Researcher: The target is (4-O-methyl)-D-glucuronate--lignin esterase from Candolleomyces.

Target sequence, possibly one domain of the protein: MLVHHFFFFALAAFFKTSWAQFNCPAFPSPRPAASSFTAQSTLPDPFQYFTSTRRVSSPEEWYACRQPEIKRVLQEYQFGIYPNKSAETVSATRSGNTLSITVSAGGKSGTFRSTLTLPSGASASNPAPVMIAIGGVDNNAYTRAGIAVATLDYTGVAPDGTGKTGAFWSLYNGQDIANSLSFSFISLCFAFV

Starting minibinder: GIHIIIFPRDPDDPEPLKDPDEFLDEKGIKVKRDKLIKFIFKLFFPELYDDPKYDIYIYGYDS

Folding the sequences together gives this model.
Amino acid sequence: MLVHHFFFFALAAFFKTSWAQFNCPAFPSPRPAASSFTAQSTLPDPFQYFTSTRRVSSPEEWYACRQPEIKRVLQEYQFGIYPNKSAETVSATRSGNTLSITVSAGGKSGTFRSTLTLPSGASASNPAPVMIAIGGVDNNAYTRAGIAVATLDYTGVAPDGTGKTGAFWSLYNGQDIANSLSFSFISLCFAFV
Amino acid sequence: GIHIIIFPRDPDDPEPLKDPDEFLDEKGIKVKRDKLIKFIFKLFFPELYDDPKYDIYIYGYDS
Repeated sequence: MLVHHFFFFALAAFFKTSWAQFNCPAFPSPRPAASSFTAQSTLPDPFQYFTSTRRVSSPEEWYACRQPEIKRVLQEYQFGIYPNKSAETVSATRSGNTLSITVSAGGKSGTFRSTLTLPSGASASNPAPVMIAIGGVDNNAYTRAGIAVATLDYTGVAPDGTGKTGAFWSLYNGQDIANSLSFSFISLCFAFV
Repeated sequence: GIHIIIFPRDPDDPEPLKDPDEFLDEKGIKVKRDKLIKFIFKLFFPELYDDPKYDIYIYGYDS
């Protein structure tokens, strides 16, 4: 009886202590306009929060607070917000050297393609390293070295311009910026694994 | 551009590729590792870096 009481008390204290260490700064709402940022001639301090004056003080605080903040900043200003990945289902089919990757979520789906360029002798029993190419590359330089190339059809994911066509926009038409890199890279890696 | 090279591990061979940069150089592929792009990819795709079935290397390419 006494041992179970001490164990329960110690476990509760452990949970309380974890809560007290990490009060992460909130991401500002509305986000600051990109035009309000001042150009810097030195590398930014990675441990300085985005808008809070506090600094990261431990590795645990980094993983709990600052790393997610950096990811959010990059999504807000550079790569676009990536929708909830855990709600997506990914499937792939192969016809010859063409992979067709289908991503489904919320009753919507989108399909994009990757073209495989294989080195001689590559097979399931003799696998080759693969290079994922976003845009043009000299395929022969890699296949002569025994490296397969998986070329992404990025116009099939989310082409430039205002038309909002492609697999990303079939699922996420409400976004301002297509997160084509995360969408296509995660889905393509899922198809290989 | 960004070049992401994935080396599958043989589950029956516990040794990873020990010098991927030397392997690529011997094959005449001129690339260098990109620490910033690696940080970004590890930030967005951490589960892929912890998977024992393959090793991922991120290279920048001046072309």

All structures and outcomes here are computed predictions, plausible but unconfirmed by measurement.

What does F23Q+F44Y do to the binder?

Modeller: Computed binding goes down. In the starting binder, Phe44 on helix 2 nestles against the target's Lys71, Leu74, Gln75 and Phe79, while Phe23 on helix 1 grazes target Ala145 and Ile147. Both mutations add polarity, which may be costly to bury, but the variant has no reliable placement to show which matters.

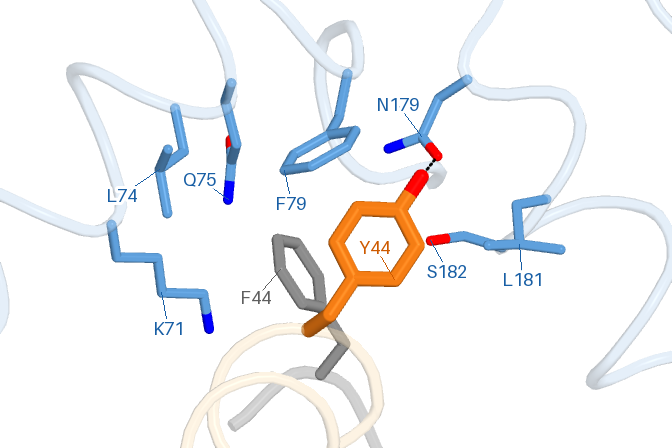
F44Y is shown near target Lys71, Leu74, Gln75 and Phe79, with the old side chain gray, the new one orange and target residues blue. Throughout, dashed lines are the polar contacts of just the one model drawn; only those that persist from model to model count as bonds in the text.

Researcher: What about H3W+F44W?

Modeller: It ranks lower than the start. The binder's His3, on strand 1, touches target Met131 and Val137 and hydrogen-bonds to Tyr142. Tryptophan may be too bulky there, at position 44, or at both, though the new contacts are too uncertain to read.

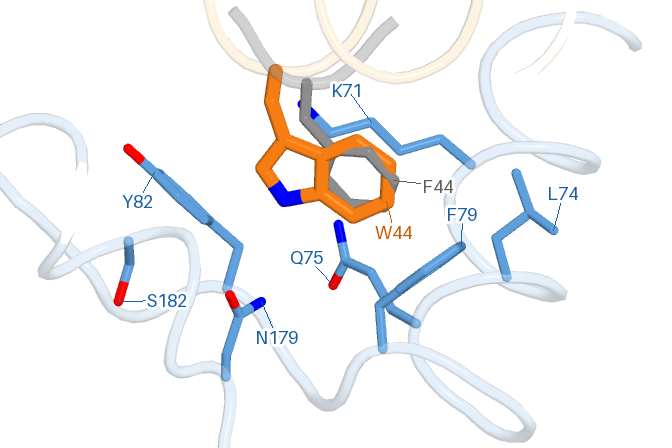
F44W is shown with target Lys71, Leu74, Gln75, Phe79 and Tyr82.

Researcher: And F41L+L43G, both on helix 2?

Modeller: Predicted affinity is lower. Binder Phe41 normally rests against target Leu181 and Phe185, and binder Leu43 against target Gln67 and Lys71. No dependable arrangement emerges for the variant, but both mutations remove nonpolar surface, and glycine may also loosen the helix.

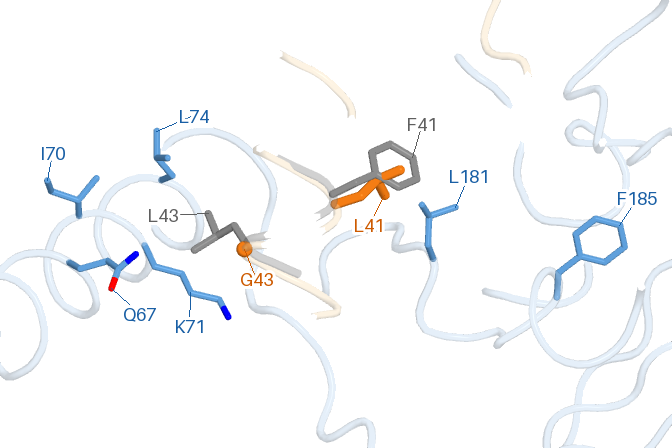
F41L+L43G is shown with target Gln67, Lys71, Leu181 and Phe185.

Researcher: How does I29L+L43Y fare?

Modeller: It comes out behind in the prediction, so the start remains the incumbent. Binder Ile29 sits in a loop against target Tyr142, and leucine changes only its branching. Tyrosine at 43 is the larger change and may fit poorly beside target Gln67 and Lys71, although there is no trustworthy pose to check.

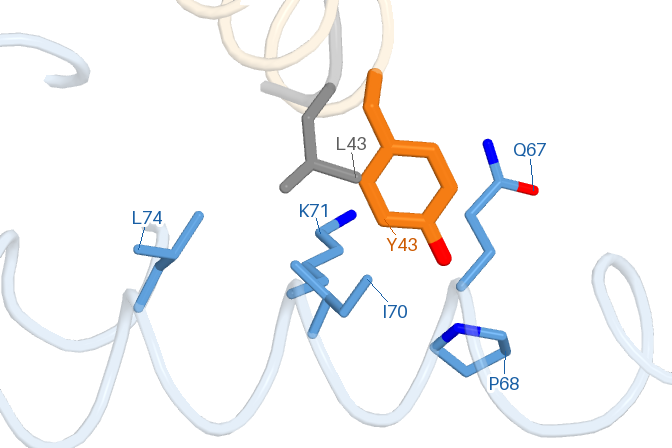
L43Y is shown with target Gln67, Ile70, Lys71 and Leu74.

Researcher: What happens with I4L+P8N on strand 1?

Modeller: The ranking is about the same, and the incumbent stays. Binder Leu4 keeps the backbone hydrogen bond to target Ile132 and the contact with Phe185, and now also leans on Ile132. Binder Ile2 gains a backbone bond to target Ile134. However, Asn8 gives up proline's contacts with target Ala128 and Pro129, and binder Leu48 leaves target Cys189, so gains and losses may cancel.

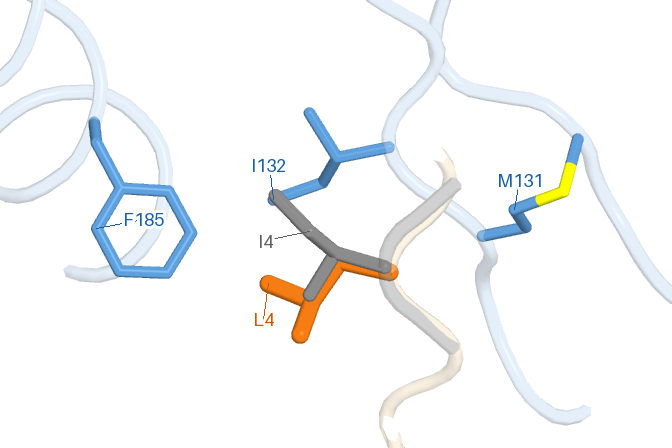
I4L is shown with target Met131, Ile132 and Phe185.

Researcher: And D34F?

Modeller: Computed binding is essentially unchanged, and the mutation is not kept. Neither side chain at this binder loop position makes lasting contact with the target, so the added ring apparently finds no partner. Elsewhere, binder Phe45 and Leu48 lose touch with target Phe185 and Cys189, respectively, at no evident cost.

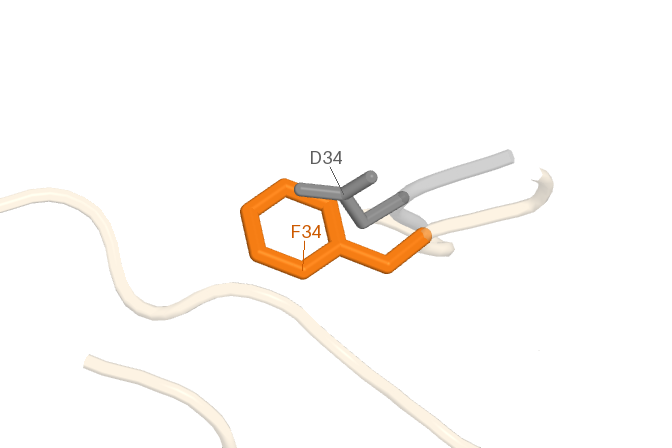
D34F is shown with no target residue near enough to draw.

Researcher: What does F41L+F44I give?

Modeller: This variant ranks lower. Two aromatic rings on the binder's helix 2 become smaller aliphatic groups, which may cover less of the target around Phe185 and Leu74. Isoleucine's branch near the backbone also suits helices less well. Both ideas are inferences, as the variant cannot be placed with confidence.

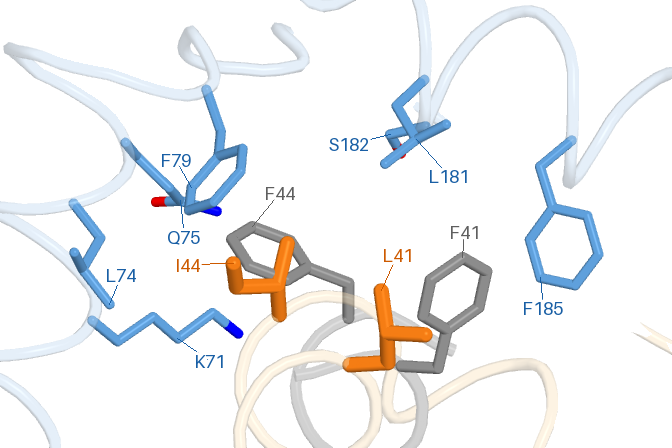
F41L+F44I is shown with target Leu74, Phe79, Leu181 and Phe185.

Researcher: How about I5L+I29L?

Modeller: Computed binding goes up, and this becomes the incumbent. Binder Leu5, on strand 1, meets target Met131 as isoleucine does, while binder Leu29 reaches target Ala141 as well as Tyr142. Binder Ile2 gains the backbone bond to target Ile134, and binder His3 trades its hydrogen bond to target Tyr142 for contact with Ala133. Different branching may improve the fit, though neither mutation is isolated. Since I29L is tolerated here, L43Y looks the likelier cause of the earlier setback.

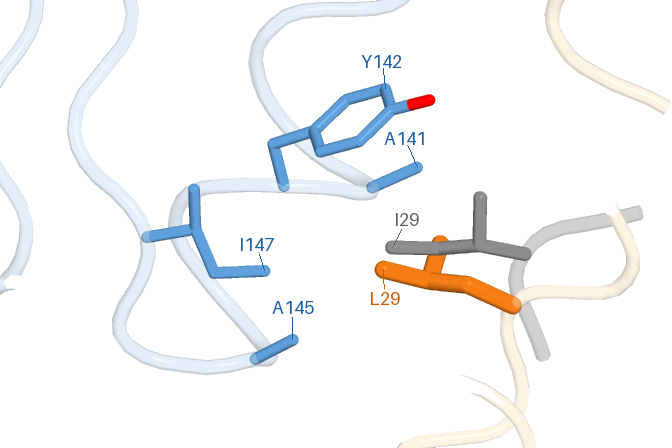
I29L is shown with target Ala141, Tyr142, Ala145 and Ile147.

Researcher: What about H3Y+F45E?

Modeller: Predicted affinity is higher, and both mutations carry forward. Binder Tyr3 retains contact with target Met131, Ala133 and Val137 and adds a hydrogen bond to the Gly136 backbone. In the loop after helix 2, binder Glu45 gives up target Ser182 and Ile186, stays against Tyr82 and Phe185, and hydrogen-bonds to Tyr82. Each new polar group finds a partner, so either could contribute.

Binder Ile4 and Ile6 also gain target Leu188, and Ile6 reaches target Phe192, while binder Phe44 and Tyr54 lose target Phe79 and Val193, respectively.

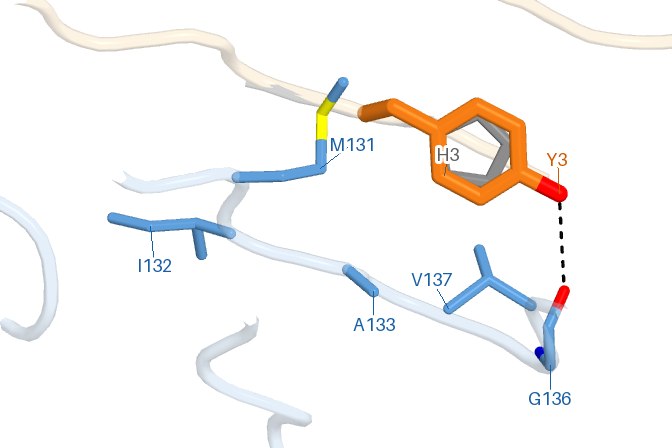
H3Y is shown with target Met131, Ala133, Gly136 and Val137.

Researcher: And Y59L, on strand 2?

Modeller: It ranks lower than the incumbent. Binder Tyr59 has no persistent target contact, whereas leucine touches target Met131, so the contacts don't explain the result. The tyrosine may support the binder's own fold.

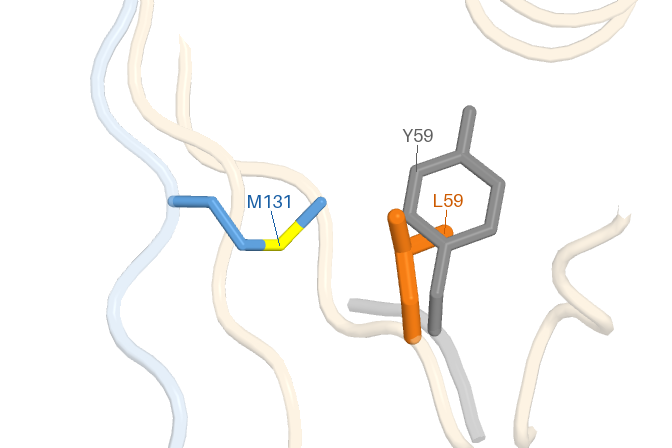
Y59L is shown with target Met131.

Researcher: What comes of F41W+F44V?

Modeller: Computed binding goes down sharply. In the incumbent, Phe41 lies against target Phe185 and Leu188, and Phe44 against target Lys71, Leu74, Gln75 and Tyr82. Tryptophan may crowd the first site while valine underfills the second and weakens the helix. Without a credible pose or single mutations, those effects cannot be separated.

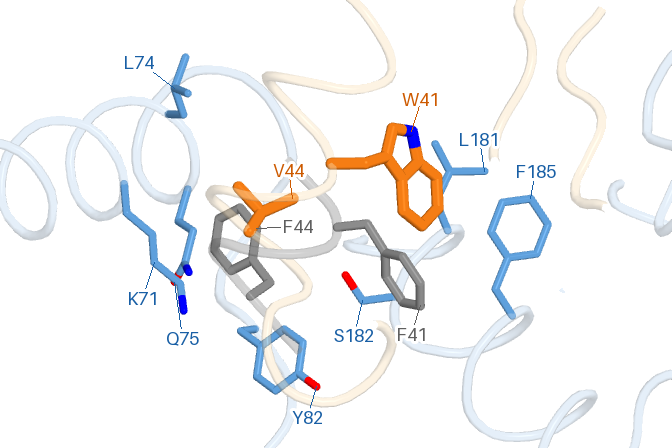
F41W+F44V is shown with target Lys71, Leu74, Tyr82 and Phe185.

Researcher: How does F23N+K27L, on helix 1, compare?

Modeller: It comes out behind in the prediction. Binder Asn23 loses the ring's contact with target Ile147, while Leu27 simply keeps lysine's contact with target Ala145. The binder's Ile2 and Pro8 also stop resting on target Ile134 and Pro127, respectively. Asparagine may be too short to bridge the gap, though losing lysine could matter too.

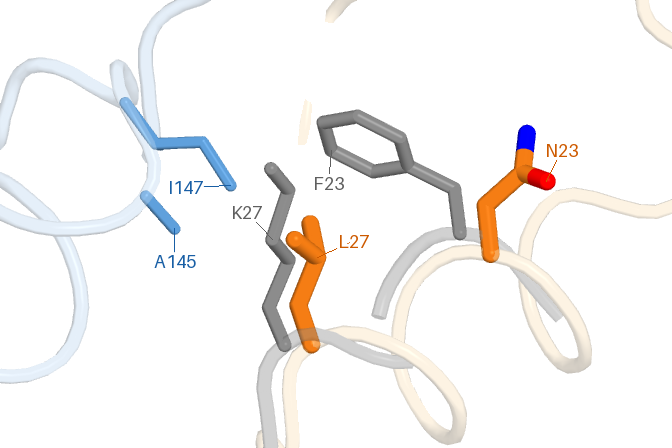
F23N+K27L is shown with target Ala145 and Ile147.

Researcher: What about F7V+Y61E?

Modeller: This variant ranks higher and becomes the incumbent. On strand 1, binder Val7 touches target Pro129 just as phenylalanine does, and binder loop position 61 has no stable target contact before or after. The contacts leave the gain unexplained. Valine's preference for strands or an exposed glutamate might help the binder itself.

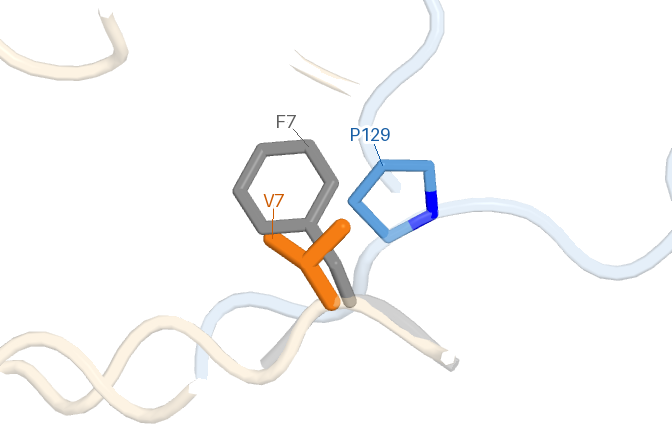
F7V is shown with target Pro129.

Researcher: And L24A+L48F?

Modeller: Predicted affinity is lower. On helix 1, binder Ala24 loses leucine's faint contacts with target Met131, Tyr142 and Ile147. On helix 3, binder Phe48 meets target Cys189 in place of Leu188. The binder's strand 1 gains contacts with target Phe185 and Cys189, but its Ile2 loses side-chain contact with target Ile134, and its Ile4 with target Ile132 and Leu188. Either mutation may be shifting how that strand sits.

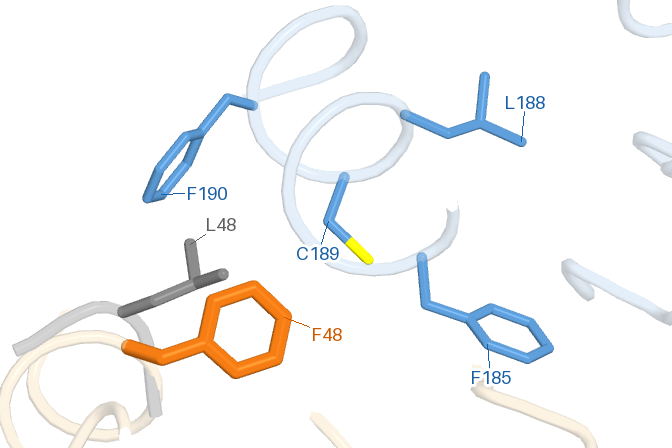
L48F is shown with target Phe185, Leu188, Cys189 and Phe190.

Researcher: What does I2V+I4F do?

Modeller: Computed binding goes down. Both binder strand positions keep their backbone hydrogen bonds. Val2 no longer rests its side chain on target Ile134, while Phe4 adds Ile134 to its target neighbors Ile132, Phe185 and Leu188. Binder Leu48 also picks up target Cys189. The ring may crowd the site, or fail to make up for shortening Ile2.

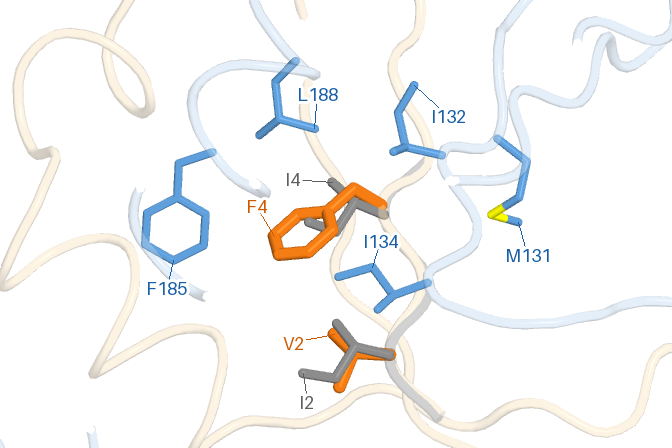
I2V+I4F is shown with target Ile132, Ile134, Phe185 and Leu188.

Researcher: How about F23Y?

Modeller: It comes out ahead in the prediction and is kept. Binder Phe23 lies against target Ala145 and Ile147, whereas Tyr23 hydrogen-bonds to the Ala145 backbone. This mutation stands alone, so the gain belongs to it, probably because the ring holds a hydroxyl within reach of that backbone. The shorter glutamine and asparagine may lack that reach, though each comes with a second mutation.

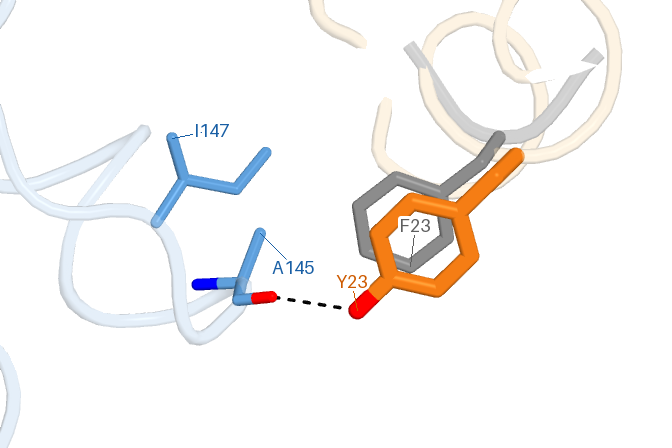
F23Y is shown with target Ala145 and Ile147.

Researcher: Which design is best overall?

Modeller: The one carrying H3Y+I5L+F7V+F23Y+I29L+F45E+Y61E. It ranks far higher than the start, and its interface is predicted with confidence.

Final sequence: GIYILIVPRDPDDPEPLKDPDEYLDEKGLKVKRDKLIKFIFKLFEPELYDDPKYDIYIYGEDS

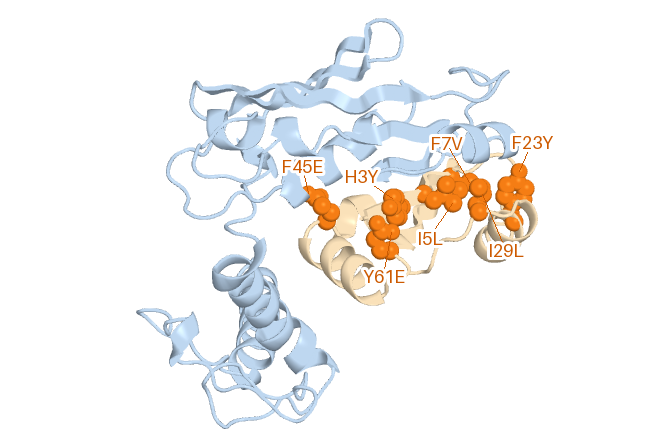
The whole final complex is shown with the target pale blue, the binder pale orange and side chains that differ from the start as orange spheres.

Researcher: What does this target want from a binder?

Modeller: The predictions favor a binder strand whose Ile2, Ile4 and Ile6 pair through the backbone with target Ile134, Ile132 and Val130. Moderately sized nonpolar side chains suit it: Ile4 and Ile6 together cover target Phe185, Leu188 and Phe192, while binder Leu5, Val7 and Pro8 meet target Met131, Pro129 and Pro127.

On the binder's helix 2, they favor keeping Phe41 against target Phe185 and Leu188, and Leu43 and Phe44 against the target helix around Lys71. Binder Phe39 and Ile40 extend that surface, though no variant changes them.

Around this core, binder Leu29 suits target Ala141 and Tyr142. Polar groups are favored where they reach a partner: binder Tyr3 and Tyr23 at the target backbone of Gly136 and Ala145, and binder Glu45 at target Tyr82.

The predictions argue against replacing binder Phe41, Leu43 or Phe44, shortening the side chains at 2, 23 or 24, and putting rings at 4 or 48, although all that evidence comes from paired mutations. They also favor keeping binder Tyr59, where leucine adds a target contact yet lowers predicted affinity.